Antibody variants against a bacterial UPF0033 domain-containing protein

The target is a bacterial UPF0033 domain-containing protein: MKADKTLDIKGQVCPYTFVRSKLAIEKMSLGEVLEIITDHRPASENVPKSMENEGQKVLKIEQTAEKEWRILVRKDREKKK

The starting antibody Fv, with each chain numbered sequentially: VH: QVQLQESGPGLVKPSETLSLTCTVSGFSMRYYLLHWVRQAPGKGLEWLGVIDYLSQTTYNTPFTSRLTISVDTSKNQFSLKLSSVTAADTAVYYCARSLIDNLDHWGQGTLVTVSS VL: EIVLTQSPDFQSVTPKEKVTITCRASQSIGTNLHWYQQKPDQSPKLLIKHASTLESGIPSRFSGSGSGTDFTLTINSLEAEDAATYYCQQSGNKTLTFGQGTKLEIK

The predicted pose of the binder on its target:
Amino acid sequence: MKADKTLDIKGQVCPYTFVRSKLAIEKMSLGEVLEIITDHRPASENVPKSMENEGQKVLKIEQTAEKEWRILVRKDREKKK
Amino acid sequence: QVQLQESGPGLVKPSETLSLTCTVSGFSMRYYLLHWVRQAPGKGLEWLGVIDYLSQTTYNTPFTSRLTISVDTSKNQFSLKLSSVTAADTAVYYCARSLIDNLDHWGQGTLVTVSS
Amino acid sequence: EIVLTQSPDFQSVTPKEKVTITCRASQSIGTNLHWYQQKPDQSPKLLIKHASTLESGIPSRFSGSGSGTDFTLTINSLEAEDAATYYCQQSGNKTLTFGQGTKLEIK
């Protein structure tokens, strides 16, 4: 699956992993796919959950190495107030 | 307008728990991170920790065993509990917010004195 | 832990002069360095974010520069109301830290 943008947040921890991901997808157009790369295991669970809470669609969560995860999120909702 | 205001007891006895609440207005807790910072009299600033509206936290290393930060979005509040206090915990306590990693608005601060 | 060391600790300065304050990080933090002003009995106030970006509402006499480990806050024409303590703060890793502060007084 092809992403329109890639965000590399290796080295970041919660809650910064979430806020960086949120700000990245807010700059994108509806229907575009954001790829998020993290090496923080709690983020591999919390970022997808937080993105769905913000109204975006998680398409895939994939562990790509022992301490690396790839998360694909489609922008389905414009910024909430 | 953005406001953060600290509240809680100004005097806490040694070995007890320091408990503070920050009430926020003028912005949504969904979009900002919420921080506690303290300043001992005549000393510099010391960051304590951060929380988001989903209760995800990171604490400054020396405080990980004594510090709890909590959030209640329905009340527009977040709180600090610091257990087993000593005189070294006497400080002005500030709440503050960030979009990401810099603290763009601060409360007025509240002095907490730890004394018998 | 990233340690921030400011210089000088204290400086007594004459109005209208240029003032330079430095902040050195114990390891590289890119541009993840922010500056605050704290006047006596007041809360800190954000001046500069990400090393060089002036916060809205801050006078243009304030500027910041640097990257990596060495950062500078400059006040180009000091005014009396600039008497305060100045702090740098890093966000280059998972915790935030502040420098020890630089106190400016007016002669």

Every structure and binding outcome described here is computed rather than measured.

The first trial is heavy-chain L33I+V50Y. Both original residues rest against target P15 and Y16, and L33 also reaches target V19. Predicted binding is much weaker, and the variant has no reliable placement on the target. Reshaping these side chains may spoil a close hydrophobic fit, though neither replacement can be blamed alone.

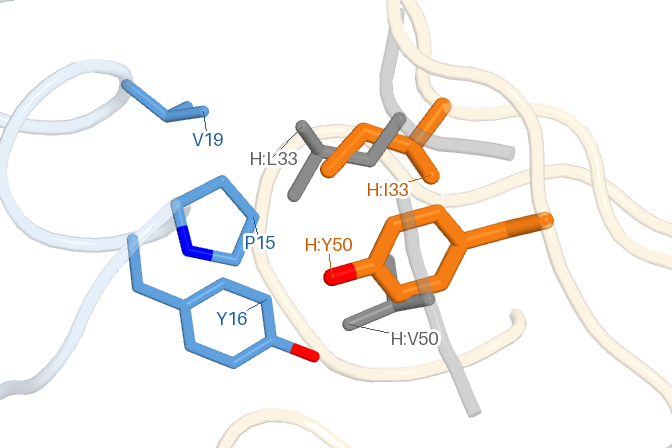
Heavy-chain L33I+V50Y, with old side chains in gray, new ones in orange and target P15, Y16 and V19 in blue. Throughout, dashed lines are the polar contacts of just the one model drawn; only those that persist from model to model count as bonds in the text.

Heavy-chain H35Y+L54G changes a histidine that grazes target Y16 and a leucine lying against target S50. It ranks far lower than the start, with an uncertain binding geometry. Crowding by tyrosine and lost packing at glycine are both plausible causes.

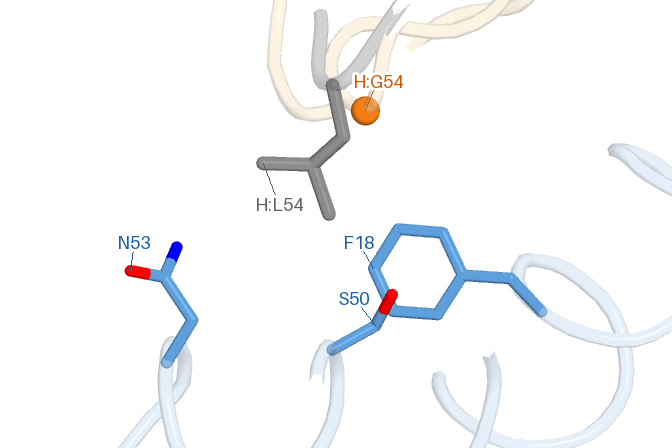
Heavy-chain L54G near target F18, S50 and N53, with the variant laid onto the earlier pose.

Heavy-chain I100E replaces an isoleucine that contacts target R20 and L23. This is predicted to impair binding. No dependable arrangement emerges, but burying a charge beside target L23 probably costs more than pairing with R20 could repay.

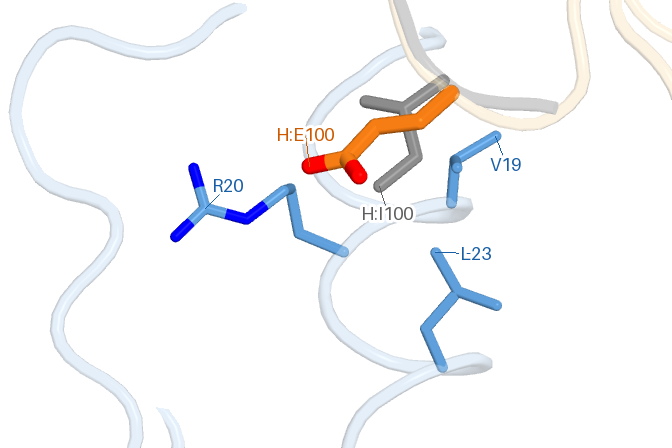
Heavy-chain I100E with target V19, R20 and L23.

Heavy-chain R30T alters a residue whose backbone hydrogen-bonds to target K22. Predicted binding is essentially unchanged, and arginine stays. Threonine keeps the bond, as expected for a contact made through the main chain.

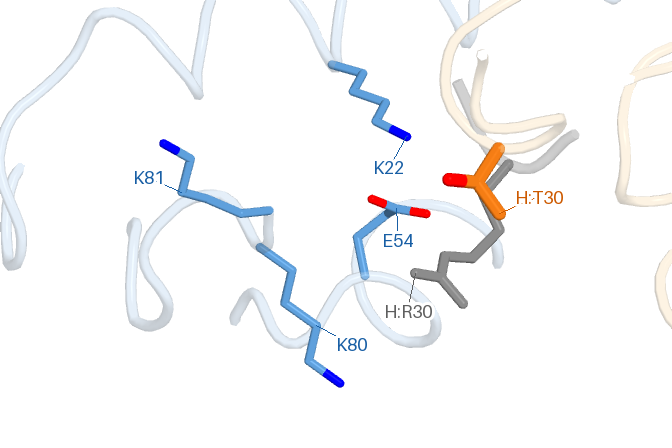
Heavy-chain R30T with target K22, E54, K80 and K81.

In heavy-chain Y53F+L99F, the original tyrosine leans on target F18 and hydrogen-bonds to target N53 and E54, while the leucine meets target L23. The pair is predicted to destabilize the complex greatly, leaving its structure uncertain. Losing the hydroxyl may matter, as may the added bulk at heavy-chain 99.

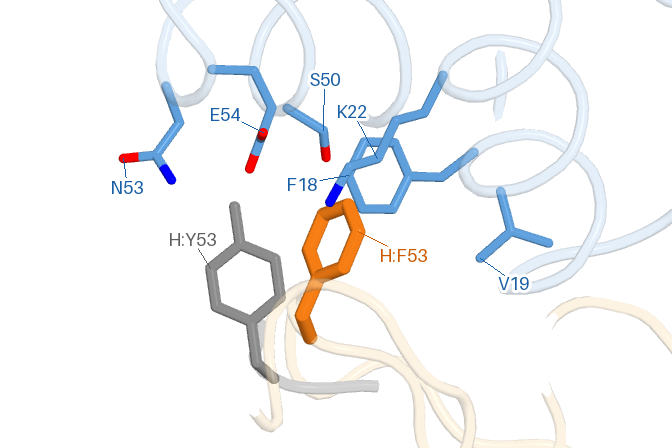
Heavy-chain Y53F laid onto the earlier pose, with target F18, V19, K22, S50, N53 and E54.

Heavy-chain Y53H changes that same tyrosine alone. It is expected to reduce affinity sharply. The new contacts cannot be trusted, but the shorter ring probably cannot reproduce tyrosine's combination of packing and hydrogen bonding.

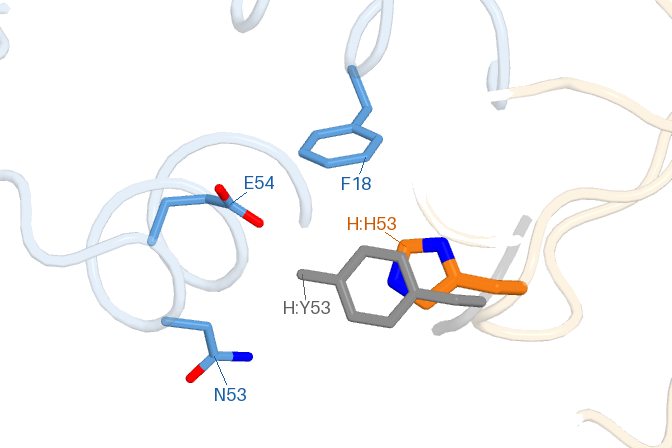
Heavy-chain Y53H with target F18, N53 and E54.

Heavy-chain Y53V puts a small branched residue in the same place. It ranks lower, though less severely than histidine, and also lacks a convincing bound structure. Valine offers neither ring nor hydroxyl; why it costs less than histidine is unexplained.

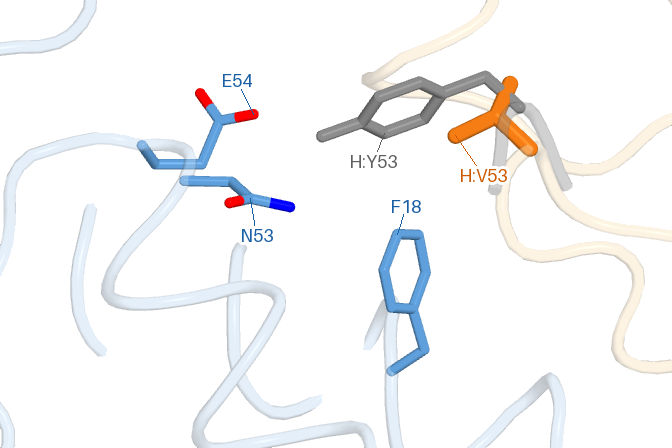
Heavy-chain Y53V with target F18, N53 and E54.

Heavy-chain L54Y, still on the starting design, replaces the leucine beside target S50. It is predicted to improve binding and becomes the best design so far. The new tyrosine covers target F18, S50, N53 and E54 and hydrogen-bonds to E54, while heavy-chain Y53 gives up its contacts with target F18, N53 and E54. This partly aromatic, partly polar patch appears to suit a tyrosine, and heavy-chain 54 may present one better.

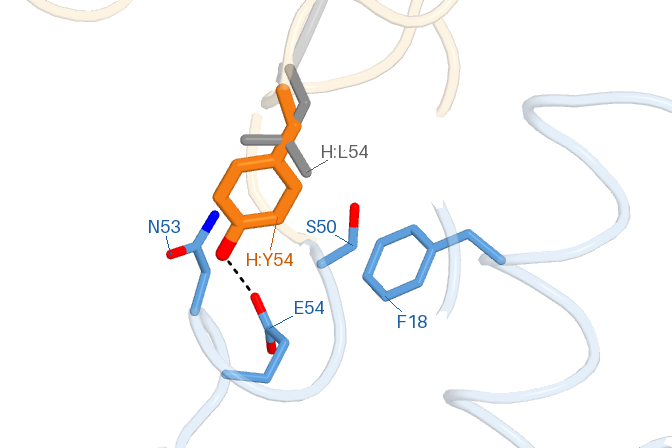
Heavy-chain L54Y with target F18, S50, N53 and E54.

Light-chain L96D changes a leucine in marginal contact with target Y16. Against the best design so far, predicted binding is far weaker, and the partners adopt no trustworthy arrangement. So light a contact hardly explains this; a buried charge may disturb the loop or the pairing of the antibody chains.

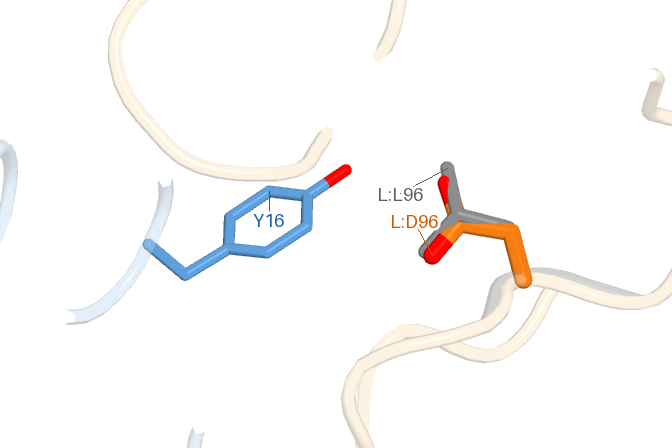
Light-chain L96D laid onto the earlier pose, with target Y16.

Light-chain K94L replaces a lysine lying along target V13. The variant ranks lower. Leucine contacts target Q12 and Y16 instead, suggesting that lysine's long, unbranched chain fits better against V13.

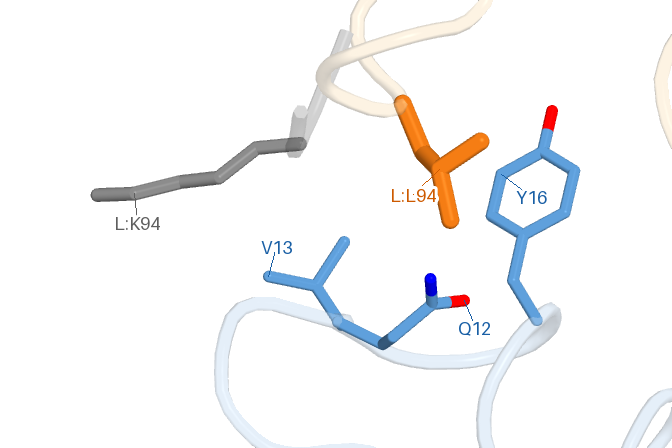
Light-chain K94L with target Q12, V13 and Y16.

Heavy-chain Y31D replaces a tyrosine that touches target K22 and K79 and hydrogen-bonds to the backbone of target K80. It is expected to enhance affinity greatly and is carried forward. Aspartate forms a salt bridge with target K22. A negative charge likely suits this lysine-rich surface well enough to outweigh repulsion from nearby target E26.

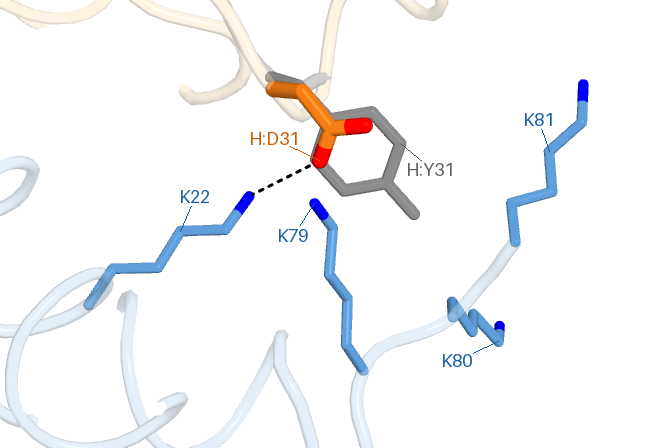
Heavy-chain Y31D with target K22, K79, K80 and K81.

Light-chain S91N+N93G changes two residues with no consistent hold on the target. Together they are predicted to stabilize the complex, and both join the best design so far. Light-chain N91 packs against and hydrogen-bonds to target Y16, G93 makes a backbone-to-backbone hydrogen bond with target V13, and light-chain K94 now reaches target G11. Glycine's flexibility may let the loop settle closer, but the two contributions cannot be separated.

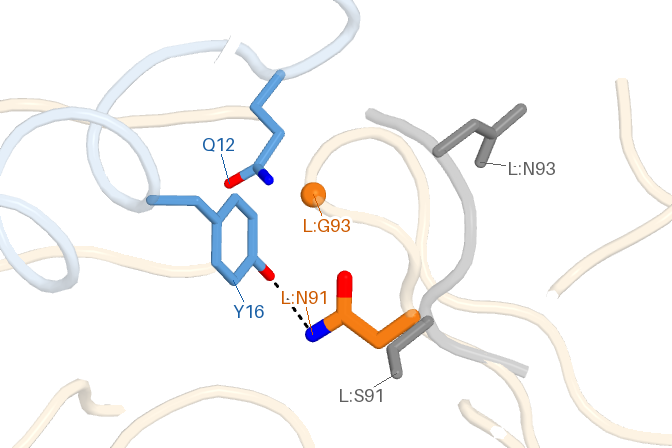
Light-chain S91N+N93G with target Q12 and Y16, the old binder laid onto the new pose.

The next trial is heavy-chain D31K + light-chain K94L. In the best design so far, the aspartate forms salt bridges with target K22 and K79, and the lysine contacts target G11 and V13. Predicted binding weakens. Heavy-chain K31 only brushes target K22, light-chain L94 only skims target G11 and V13, and light-chain G93 loses its backbone bond, although heavy-chain R30 gains contact with target K80. Charge reversal probably hurts, but K94L is already unfavorable alone.

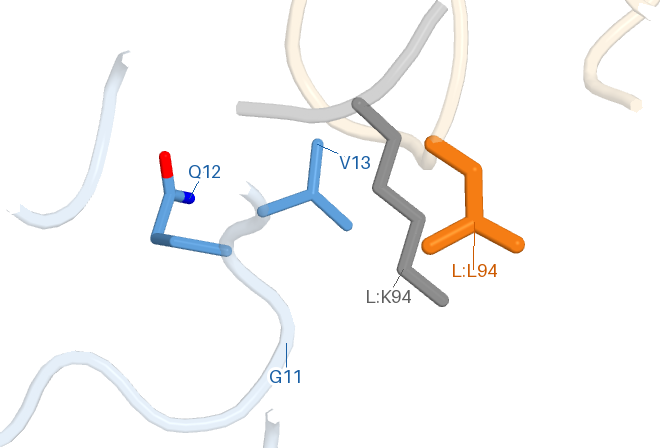
Light-chain K94L with target G11, Q12 and V13.

Heavy-chain V50L + light-chain K94D changes the valine against target P15 and Y16 and the lysine against target G11 and V13. The combination is predicted to impair binding severely. Leucine keeps valine's partners, aspartate makes only glancing contact with target V13 and Y16, and the salt bridge from heavy-chain D101 to target R20 disappears. Extra bulk, lost lysine packing or both may shift the interface.

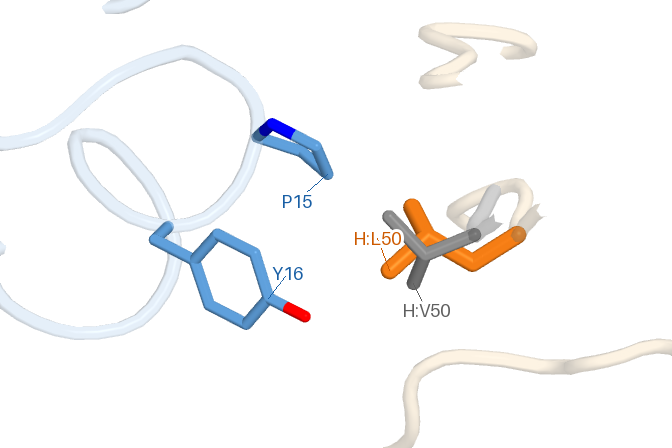
Heavy-chain V50L with target P15 and Y16.

Heavy-chain I100L revisits the isoleucine against target R20 and L23. It ranks about level and is not kept. Leucine retains both contacts and adds target V19, while heavy-chain D101 loses its salt bridge with target R20, so gain and loss may cancel.

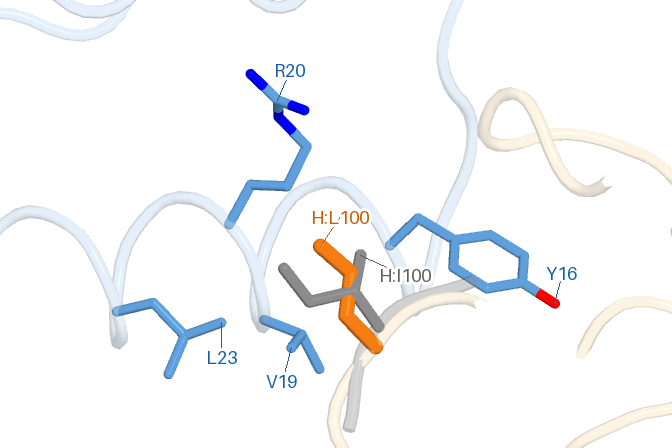
Heavy-chain I100L with target Y16, V19, R20 and L23.

Heavy-chain R30S removes an arginine that now packs and forms a salt bridge with target E54, besides its backbone bond to target K22. Expected affinity stays about the same, and arginine is retained. Serine keeps only the backbone bond, again suggesting that this side chain contributes little.

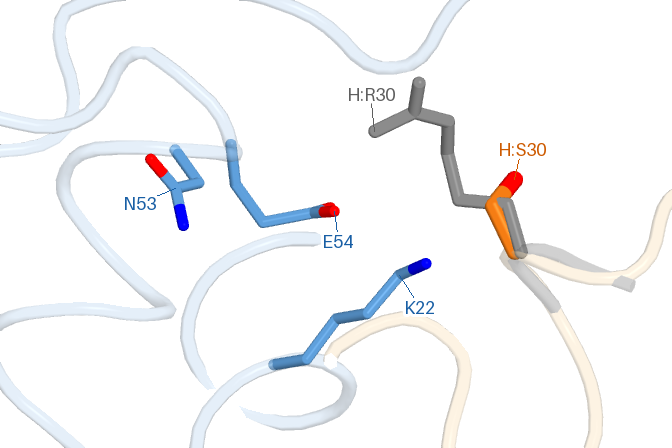
Heavy-chain R30S with target K22, N53 and E54.

The best design overall carries heavy-chain Y31D+L54Y and light-chain S91N+N93G, has a confidently predicted interface and ranks far higher than the start: VH: QVQLQESGPGLVKPSETLSLTCTVSGFSMRDYLLHWVRQAPGKGLEWLGVIDYYSQTTYNTPFTSRLTISVDTSKNQFSLKLSSVTAADTAVYYCARSLIDNLDHWGQGTLVTVSS VL: EIVLTQSPDFQSVTPKEKVTITCRASQSIGTNLHWYQQKPDQSPKLLIKHASTLESGIPSRFSGSGSGTDFTLTINSLEAEDAATYYCQQNGGKTLTFGQGTKLEIK

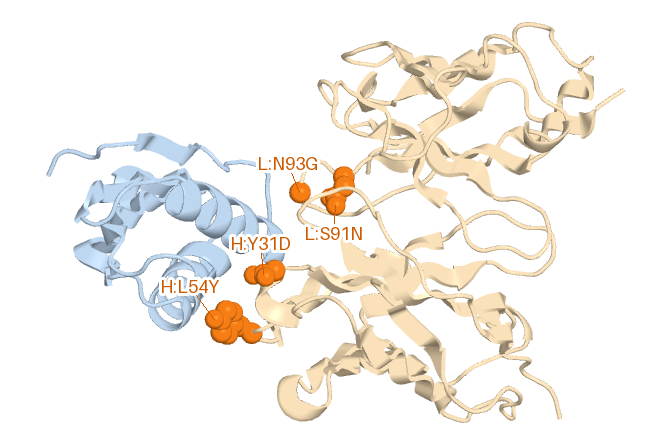
The final complex, with the target pale blue, the binder pale orange and side chains that differ from the start as orange spheres.

Against this target, the predictions favor an aspartate at heavy-chain 31, facing target K22 and K79, and a tyrosine at heavy-chain 54, spanning target F18, S50, N53 and E54. They also favor light-chain N91 and G93 as a pair, hydrogen-bonding to target Y16 and the V13 backbone, with a long lysine at light-chain 94. The modelled hydrophobic core places heavy-chain L33 and V50 on target P15 and Y16, and heavy-chain L99 and I100 on target L23, beside the salt bridge from heavy-chain D101 to target R20. Heavy-chain 100 accepts leucine, and heavy-chain 30 tolerates small polar residues.

The predictions disfavor acids at heavy-chain 100 and light-chain 96, leucine at light-chain 94, and replacing heavy-chain Y53, although Y53 is tested only without Y54 beside it. Larger side chains at heavy-chain 35, 50 and 99 and a lysine at heavy-chain 31 also look risky, but that evidence comes only from paired replacements.